# Designing an antibody against a cyanobacterial Rieske domain

We begin with an antibody Fv, a heavy and a light variable domain, set against the loops of a Rieske 2Fe-2S domain-containing protein from Cyanophyceae. Every structure and binding effect here is inferred by computation, and none has been observed experimentally.

The target: MALAEDGKQIEANALLATAKPGIPILVKGLPDRSVDYLIIQDGPQIAEYAISPICTHLGCTVEWDLEKNHFICPCHGSQYDSQGRVVRGPAKRSLPLITVVVKQNPIRLVDRKPAVDPR

The starting antibody: VH: QVQLVQSGAEVKETGESLNISCKVSGNSYTRFYISWVRQMPGNGLEWMGRIHVGDSETNYRPSFQGHVTISADKSTSTAYLQWRSLKASDTAMYYCARLDQGINEETGKQEPKFIWGQGTMVTVSS VL: EIVMTQSPLTLPVTPGAPASISCRSSQSLVIEGVGSLLDWYLQKPGQSPQLLIYLASKRYSGVPDRFSGSGSGTDFTLKISRVEAEDVGVYYCMQALDDLDFGQGTRLEIK

Co-folded model of the target and the binder:
């Protein structure tokens, strides 16, 4: 379901063995082949949400900036925090969230907002 | 390649309804924005509004709010611009546009990439 | 709504000569730490608009380097160092700060 850039399924245990908390990971796995940022929380554990990278200003794809710890849109410079909350315009709304179902393996993305917004 | 393909030209009378479409084809995702832009004969471009096709969240220019309806069908990756009752002043070329991103070949950094539909000419006679 | 005012509205140019198009906004387009949210488009005859410049001064990939944008705040300029026949069309500035607004357009014509 969730796929790495090379198309391999992402196994939760393998990912957690190498991932660094606080650094978002771009993944595939929705039917429309879109990408989303998978979030690794302290613990480490895979968050039950992913962040849509589609800037809420006009739709460019945001990138993670390691020095600012923000998602930054390369088109018009909107910024979002590590949970996808808008922190600098021109965007006015936070990045949408995508549900992540973490079972034994593989990890699954579901094109549905989390029932409770964890932000 | 992502392409925006609009429905064909329309010739209508005042008071008629109309629905024109903008279908996204190619390797497209369903979570993207489509804007509608009007160009009246001999005039410039006017942004009318936009929609997120994946969740139907919509934003209108205030002057178009209530005059047109922007909608989408994510199962077909199609956005729509609709009138319940056309006016002669609705005669115009209508474009849909999507902002994607590409890589700037000189810097290697991401940059905006606008993709425009071919336009739909709407002619409304009184 | 931000009013975008272009001048001139018609610009006849001899091939090879420079051209300059002005765009003014009714309010500042600056976001601190980002720059000025002003884009330039060209609509060639019979075609859809195409992006030339974004963020006032950044040239879009594939756009010839004879095109340059400058300005900040409320006053912006598009320059073409040597106009070619393929540059004919209507040039629009567009603000991207609060919704989108276009200027009236500047029709560039070859003399």
């Amino acid at each position: 379901m969730a796929l790495a850039e090379d198309g391999k399924q992402i196994e939760a245990n393998a990912l957690l063995a190498t991932a660094k908390p606080g650094i978002p990971i771009l993944v595939k796995g929705l039917p429309d082949r879109s990408v989303d940022y998978l979030i690794i929380q302290d613990g480490p554990q895979i968050a039950e949400y992913a962040i849509s990278p589609i800037c809420t200003h006009l739709g460019c794809t945001v990138e993670w900036d390691l020095e600012k710890n923000h998602f930054i849109c390369p088109c018009h410079g909107s910024q979002y925090d590590s949970q996808g909350r808008v922190v600098r315009g021109p965007a006015k709304r936070s990045l949408p969230l995508i549900t992540v179902v973490v079972k034994q393996n593989p990890i699954r993305l579901v094109d549905r907002k989390p029932a409770v917004d964890p932000r | 390649q992502v392409q925006l393909v609009q429905s064909g030209a329309e010739v209508k009378e005042t008071g008629e309804s109309l629905n024109i479409s903008c279908k996204v084809s190619g390797n497209s995702y369903t979570r993207f924005y489509i804007s509608w832009v009007r160009q009246m004969p001999g005039n410039g471009l006017e942004w009318m509004g936009r929609i997120h096709v994946g969740d139907s969240e919509t934003n209108y220019r205030p002057s178009f709010q209530g005059h047109v309806t922007i909608s989408a069908d994510k199962s077909t990756s199609t956005a729509y611009l609709q009138w319940r009752s056309l006016k002669a002043s609705d005669t115009a070329m209508y474009y849909c546009a999507r902002l994607d991103q590409g890589i700037n070949e000189e810097t290697g950094k991401q940059e905006p990439k606008f993709i425009w539909g071919q336009g739909t000419m709407v002619t409304v006679s009184s | 709504e931000i009013v975008m005012t272009q001048s001139p509205l018609t610009l006849p140019v001899t091939p090879g000569a420079p051209a300059s198009i002005s765009c003014r906004s009714s309010q500042s387009l600056v976001i601190e730490g980002v720059g000025s949210l002003l884009d330039w488009y060209l609509q060639k005859p019979g075609q859809s608009p195409q992006l030339l410049i974004y963020l006032a001064s950044k040239r879009y990939s594939g756009v010839p380097d004879r095109f340059s944008g400058s300005g900040s705040g409320t006053d912006f300029t598009l320059k073409i160092s040597r106009v070619e026949a393929e540059d004919v069309g209507v040039y629009y500035c567009m603000q991207a700060l609060d919704d989108l607004d276009f200027g009236q357009g500047t029709r560039l014509e070859i003399k």

Numbering runs sequentially along each chain, without an antibody numbering scheme. Residues marked heavy or light are the antibody's, and all others are the target's.

At one edge of the site, heavy Arg31 forms a salt bridge with Asp36. In the middle, heavy Tyr33 lies along the stretch from Ile54 to Gly59, while heavy Leu99 and light Leu100 flank Leu58. Farther across, light Leu37 rests on His76 and Pro90, and light Asp98 pairs with Lys92.

Each candidate is made from the best design so far, the incumbent, and compared with it.

## 1. Heavy L99F + P112F

We put two phenylalanines into CDR-H3, and the predicted effect is neutral. Heavy Phe99 keeps the leucine's contact with Leu58 but loses Cys60. Heavy Phe112 only grazes Cys75, which the proline packed against, and heavy Gln101 lets go of Thr61. The extra bulk seems merely to rearrange the contacts, and the starting design remains the incumbent.

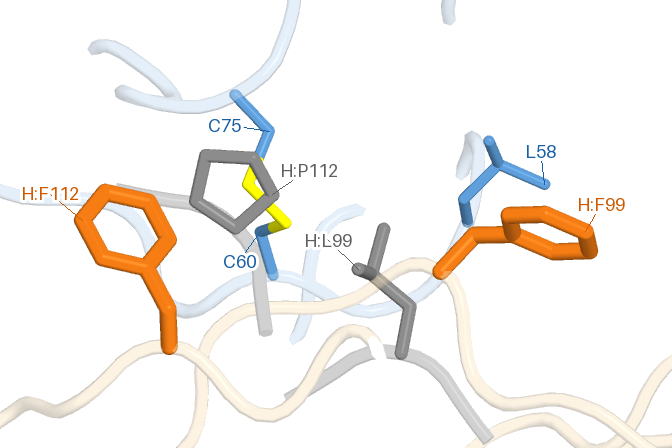
Heavy L99F + P112F beside Leu58, Cys60 and Cys75, with old side chains in gray, new ones in orange and target residues in blue. Dashes in these pictures mark polar contacts in a single prediction; some don't hold up in repeat predictions, and the text doesn't count them.

## 2. Light A96T

This CDR-L3 mutation is favored by the calculation. The backbone hydrogen bond to His57 survives, while packing shifts from His76 to Leu58. Nearby, light Asp99 gains a salt bridge with Lys92. Threonine adds a methyl and a hydroxyl, so better filling of the space or a subtly repositioned loop could be responsible. We carry it forward as the new incumbent.

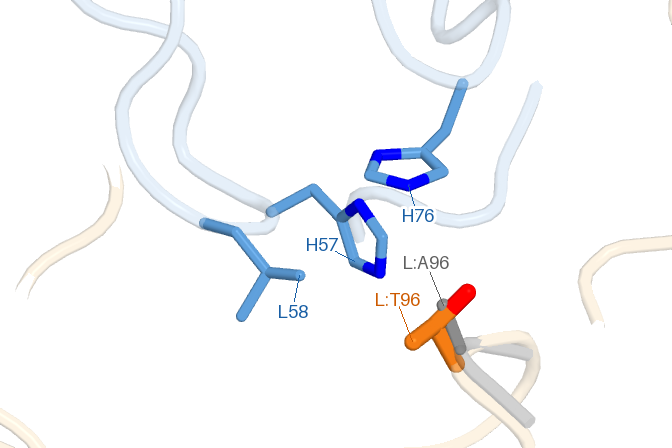
Light A96T with the target's His57, Leu58 and His76.

## 3. Heavy Q110K + light V34I

Together, these perform on a par with the incumbent in silico. In CDR-H3, heavy Lys110 turns a hydrogen bond with Glu63 into a salt bridge and stays against Pro74. In CDR-L1, light Ile34 meets Gly77 and Arg88, whereas valine met His76. Both may be even trades, and we keep neither.

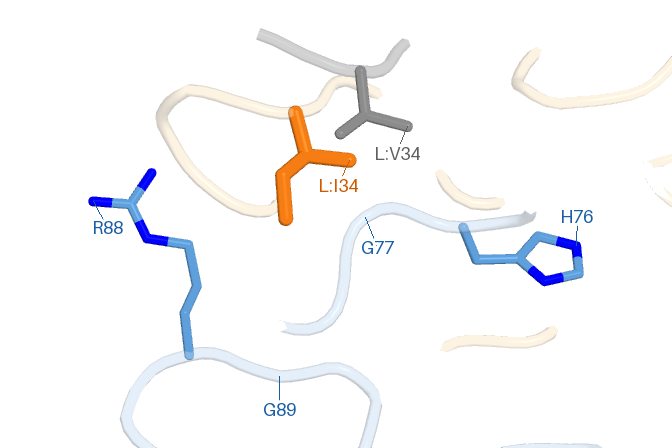
Light V34I near His76, Gly77, Arg88 and Gly89.

## 4. Light V34D + L37V

The predicted effect of this CDR-L1 pair is negative, so it is dropped. Light Asp34 gives up valine's packing on His76 for a salt bridge with Arg88. Light Val37 still reaches His76 and Pro90, though with a shorter side chain than leucine. Thinner nonpolar cover around His76 may outweigh the new charge pair, but we cannot separate the two mutations.

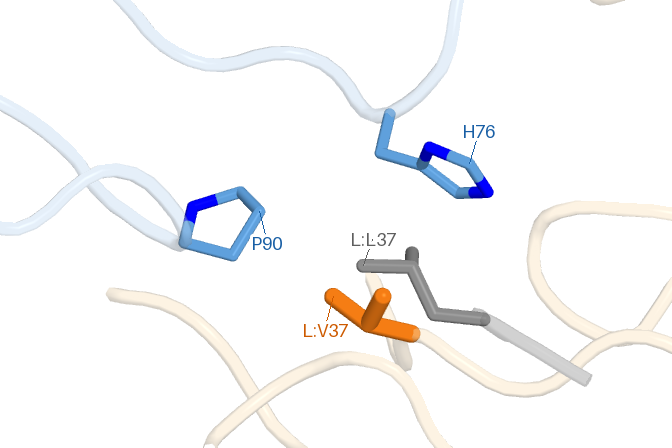
Light L37V against His76 and Pro90.

## 5. Heavy R31N

With asparagine at this CDR-H1 position, the candidate underperforms in silico. Arginine reaches out to a hydrogen bond with Ser34 and a salt bridge with Asp36. The short, neutral asparagine makes neither, and only brushes Ser52, Ile54 and Ile98. This patch appears to want both length and positive charge, so arginine stays.

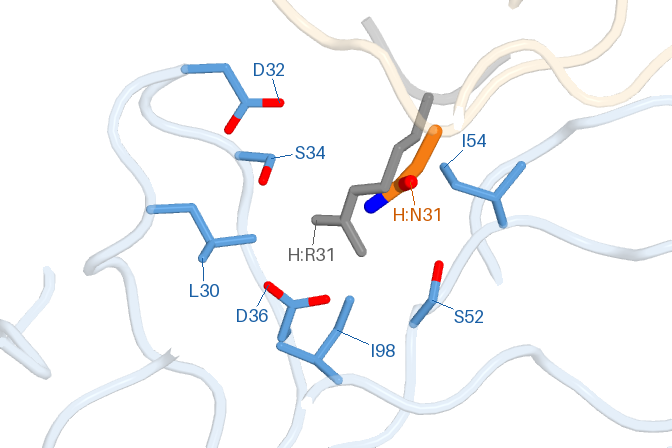
Heavy R31N among Ser34, Asp36, Ser52, Ile54 and Ile98.

## 6. Heavy S28L

Three residues earlier in the same loop, leucine makes no appreciable predicted difference. Serine skims Asp32 and Arg33, and leucine skims Asp32 alone. A hydrophobic side chain probably finds little to bury against at this charged rim. The incumbent stands.

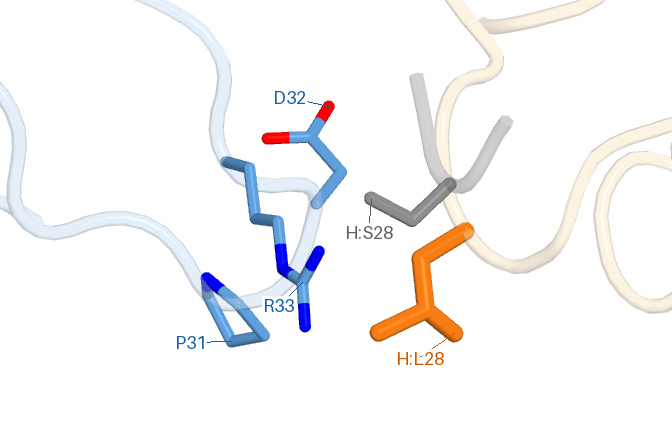
Heavy S28L next to Pro31, Asp32 and Arg33.

## 7. Heavy N59P

The calculation is indifferent to proline at this CDR-H2 position. The asparagine has only a glancing contact with Arg93, and proline has no lasting contact at all. Meanwhile, heavy Tyr33 takes over from heavy Arg50 in hydrogen bonding to the Thr56 backbone. The position looks peripheral, and we leave it unchanged.

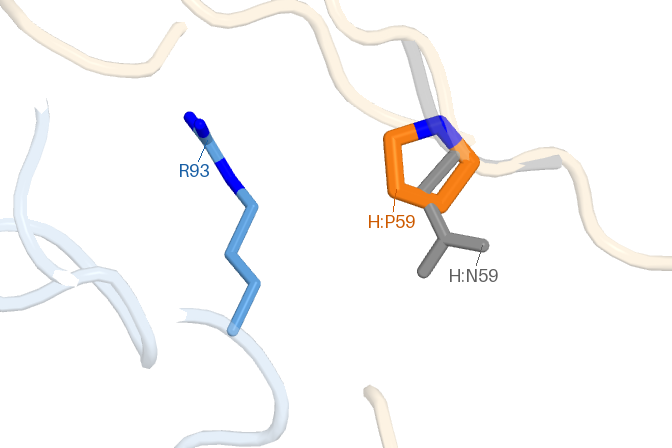
Heavy N59P near the target's Arg93.

## 8. Heavy Y29F + E57D

These two conservative mutations come out level with the incumbent in silico. In CDR-H1, heavy Phe29 loses the tyrosine's packing on Ser34, while heavy Arg31 and heavy Phe32 pick up Ile54. In CDR-H2, heavy Asp57 keeps the glutamate's packing and salt bridge with Arg93, suggesting that either acid can reach. Neither mutation is adopted.

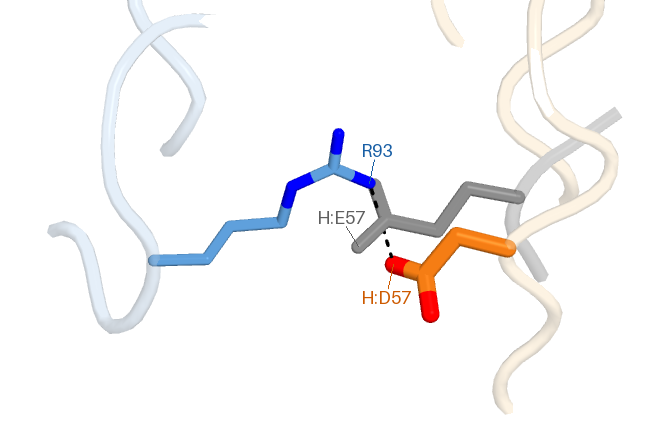
Heavy E57D facing Arg93.

## 9. Heavy R50L + Q101S

Here too, the predicted effect is neutral. Heavy Arg50, in CDR-H2, hydrogen bonds to the backbone of Thr56 and His57 but sits close to the like-charged Arg93. Leucine removes both the bonds and the likely repulsion, which may cancel out. In CDR-H3, heavy Ser101 preserves glutamine's hydrogen bond to the Thr61 backbone. We keep the incumbent.

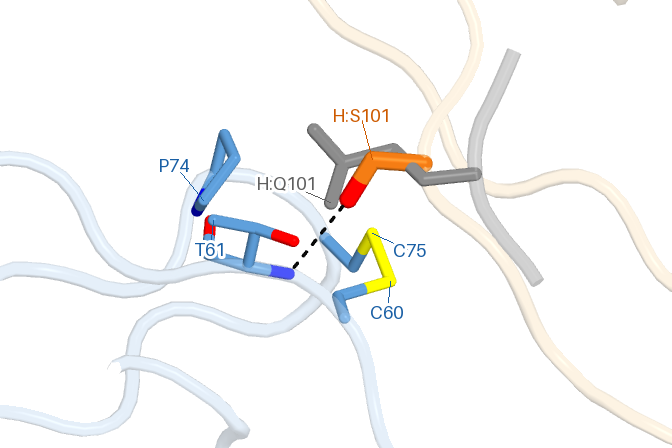
Heavy Q101S with Cys60, Thr61, Pro74 and Cys75.

## 10. Heavy L99K

Lysine at this CDR-H3 position is disfavored by the calculation. It retains leucine's contacts with Leu58 and Cys60, and even adds packing on Cys75 and a hydrogen bond to His76. So why the loss? A plausible answer is the cost of stripping water from a charge in a largely nonpolar spot with no acidic partner. The uncharged phenylalanine was tolerated in candidate 1, albeit as part of a pair. Leucine stays.

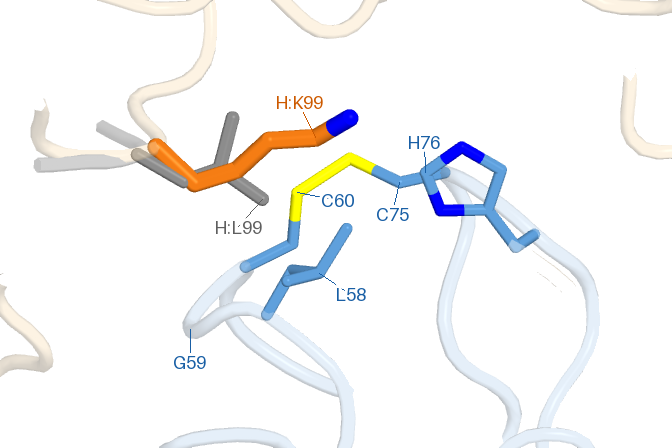
Heavy L99K amid Leu58, Gly59, Cys60, Cys75 and His76.

## 11. Heavy R31M + light L100R

This candidate underperforms in silico by a wide margin and is discarded. Heavy Met31 packs on Ile98 but forfeits arginine's bonds to Ser34 and Asp36. In CDR-L3, light Arg100 keeps leucine's contact with Leu58 and adds a hydrogen bond to the His57 backbone, yet it brings a charge beside a hydrophobic residue. Candidate 5 suggests that losing heavy Arg31 explains some of the drop, though each mutation's share is unknown.

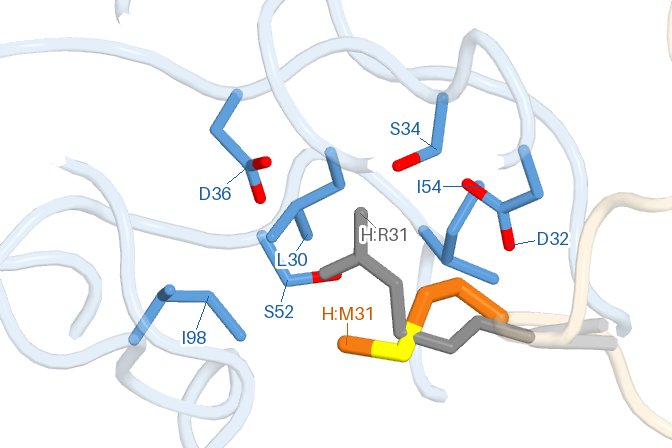
Heavy R31M among Ser34, Asp36, Ser52, Ile54 and Ile98.

## 12. Light L37T

We return to this CDR-L1 position with a single mutation, and the predicted effect is negative. Leucine spans His76 and Pro90, while the smaller, more polar threonine reaches only His76. Taken with the valine in candidate 4, this suggests that short, beta-branched side chains fill the space less well. We retain leucine.

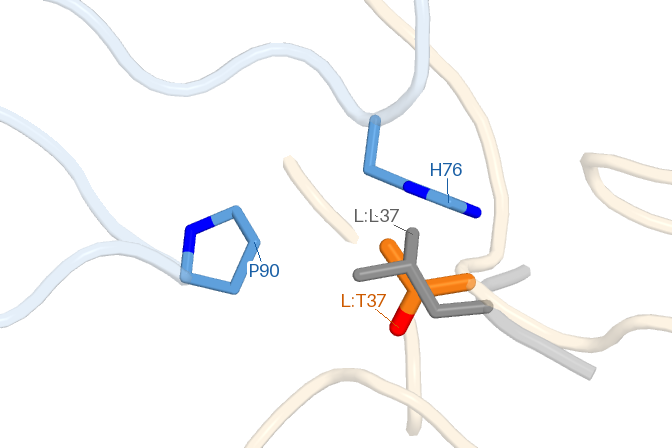
Light L37T beside His76 and Pro90.

## 13. Heavy Q101K + light L97G

The calculation disfavors this pair, and the incumbent holds. Heavy Lys101 lies against Thr61 without glutamine's hydrogen bond to its backbone, a bond that serine preserved. Light Gly97, like the leucine before it, hardly meets Pro90, but glycine may loosen CDR-L3. Light Thr96 does shift from Leu58 to His76, and light Ile31 leaves Pro90. Either mutation could be responsible.

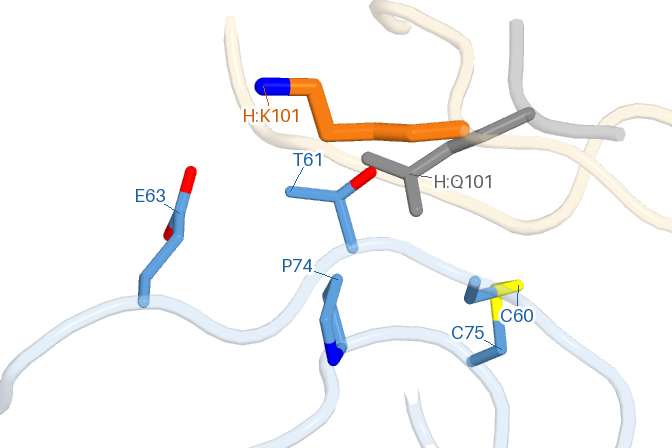
Heavy Q101K near Cys60, Thr61, Glu63, Pro74 and Cys75.

## 14. Heavy Y33W

Enlarging this CDR-H1 aromatic is disfavored by the calculation. Tyrosine packs against Ile54, Thr56 and Gly59. Tryptophan brushes those residues and their neighbors without settling on any. The larger ring probably cannot seat itself as closely against this loop, so tyrosine remains.

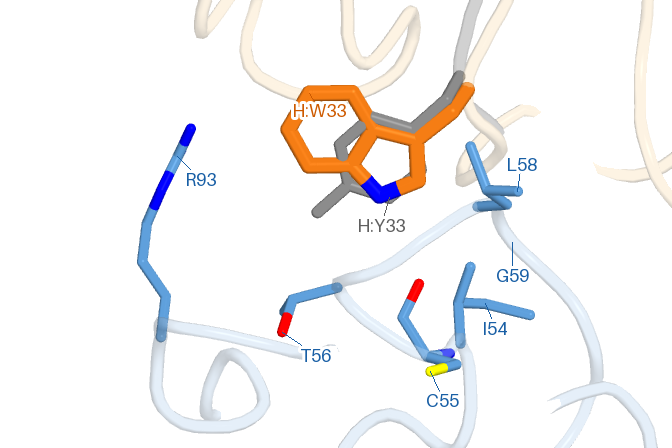
Heavy Y33W along Ile54, Cys55, Thr56, Leu58, Gly59 and Arg93.

## 15. Heavy P112F + light T96S

This combination outperforms the incumbent in silico and replaces it. Heavy Phe112 extends proline's packing on Cys75 to include His76. Light Ser96 keeps the backbone hydrogen bond to His57 but gives up threonine's contact with Leu58, which heavy Phe114 now picks up. Heavy Asp55 also meets Lys113.

Recall that heavy P112F brought no predicted gain alongside heavy L99F. Its neighbors may decide how well the ring fits, or the serine may supply the benefit, so the credit goes to the pair.

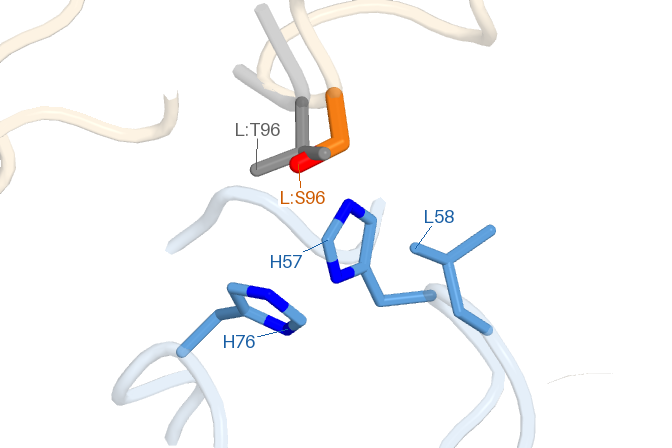
Light T96S with His57, Leu58 and His76.

## What this target wants

The best design overall is candidate 15, which differs from the start by heavy P112F + light A96S. The calculation favors it strongly over the starting antibody and models its interface with confidence.

Its sequence: VH: QVQLVQSGAEVKETGESLNISCKVSGNSYTRFYISWVRQMPGNGLEWMGRIHVGDSETNYRPSFQGHVTISADKSTSTAYLQWRSLKASDTAMYYCARLDQGINEETGKQEFKFIWGQGTMVTVSS VL: EIVMTQSPLTLPVTPGAPASISCRSSQSLVIEGVGSLLDWYLQKPGQSPQLLIYLASKRYSGVPDRFSGSGSGTDFTLKISRVEAEDVGVYYCMQSLDDLDFGQGTRLEIK

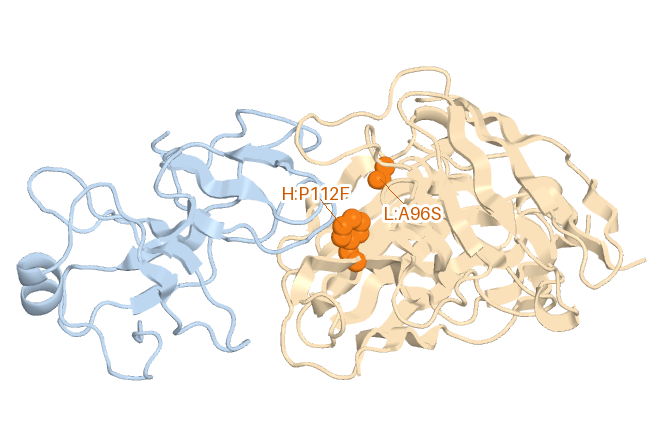
The whole final complex, with the target in pale blue, the antibody in pale orange and side chains that differ from the start as orange spheres.

At the center, the predictions favor uncharged side chains that fit closely: heavy Leu99 on Leu58 and Cys60, heavy Tyr33 on Thr56 and Gly59, and light Leu37 across His76 and Pro90. They also favor heavy Phe112 over Cys75 and His76 when it is paired with light Ser96. Both improved designs have a small hydroxyl-bearing residue at light 96, with its backbone bonded to His57.

Among the polar contacts, the predictions favor the long, positive heavy Arg31 reaching Ser34 and Asp36. More tentatively, they favor a side chain at heavy 101 that can hydrogen bond to the Thr61 backbone. Light Asp98 and Asp99 pair with Lys92, although the latter bridge often disappears without a predicted penalty. Heavy 28 and 59 look permissive.

The predictions argue against removing heavy Arg31, shortening light Leu37, enlarging heavy Tyr33 or placing a positive charge beside Leu58. They give little reason to chase extra salt bridges at the rim, and instead favor a snug, uncharged center with the Asp36 anchor intact.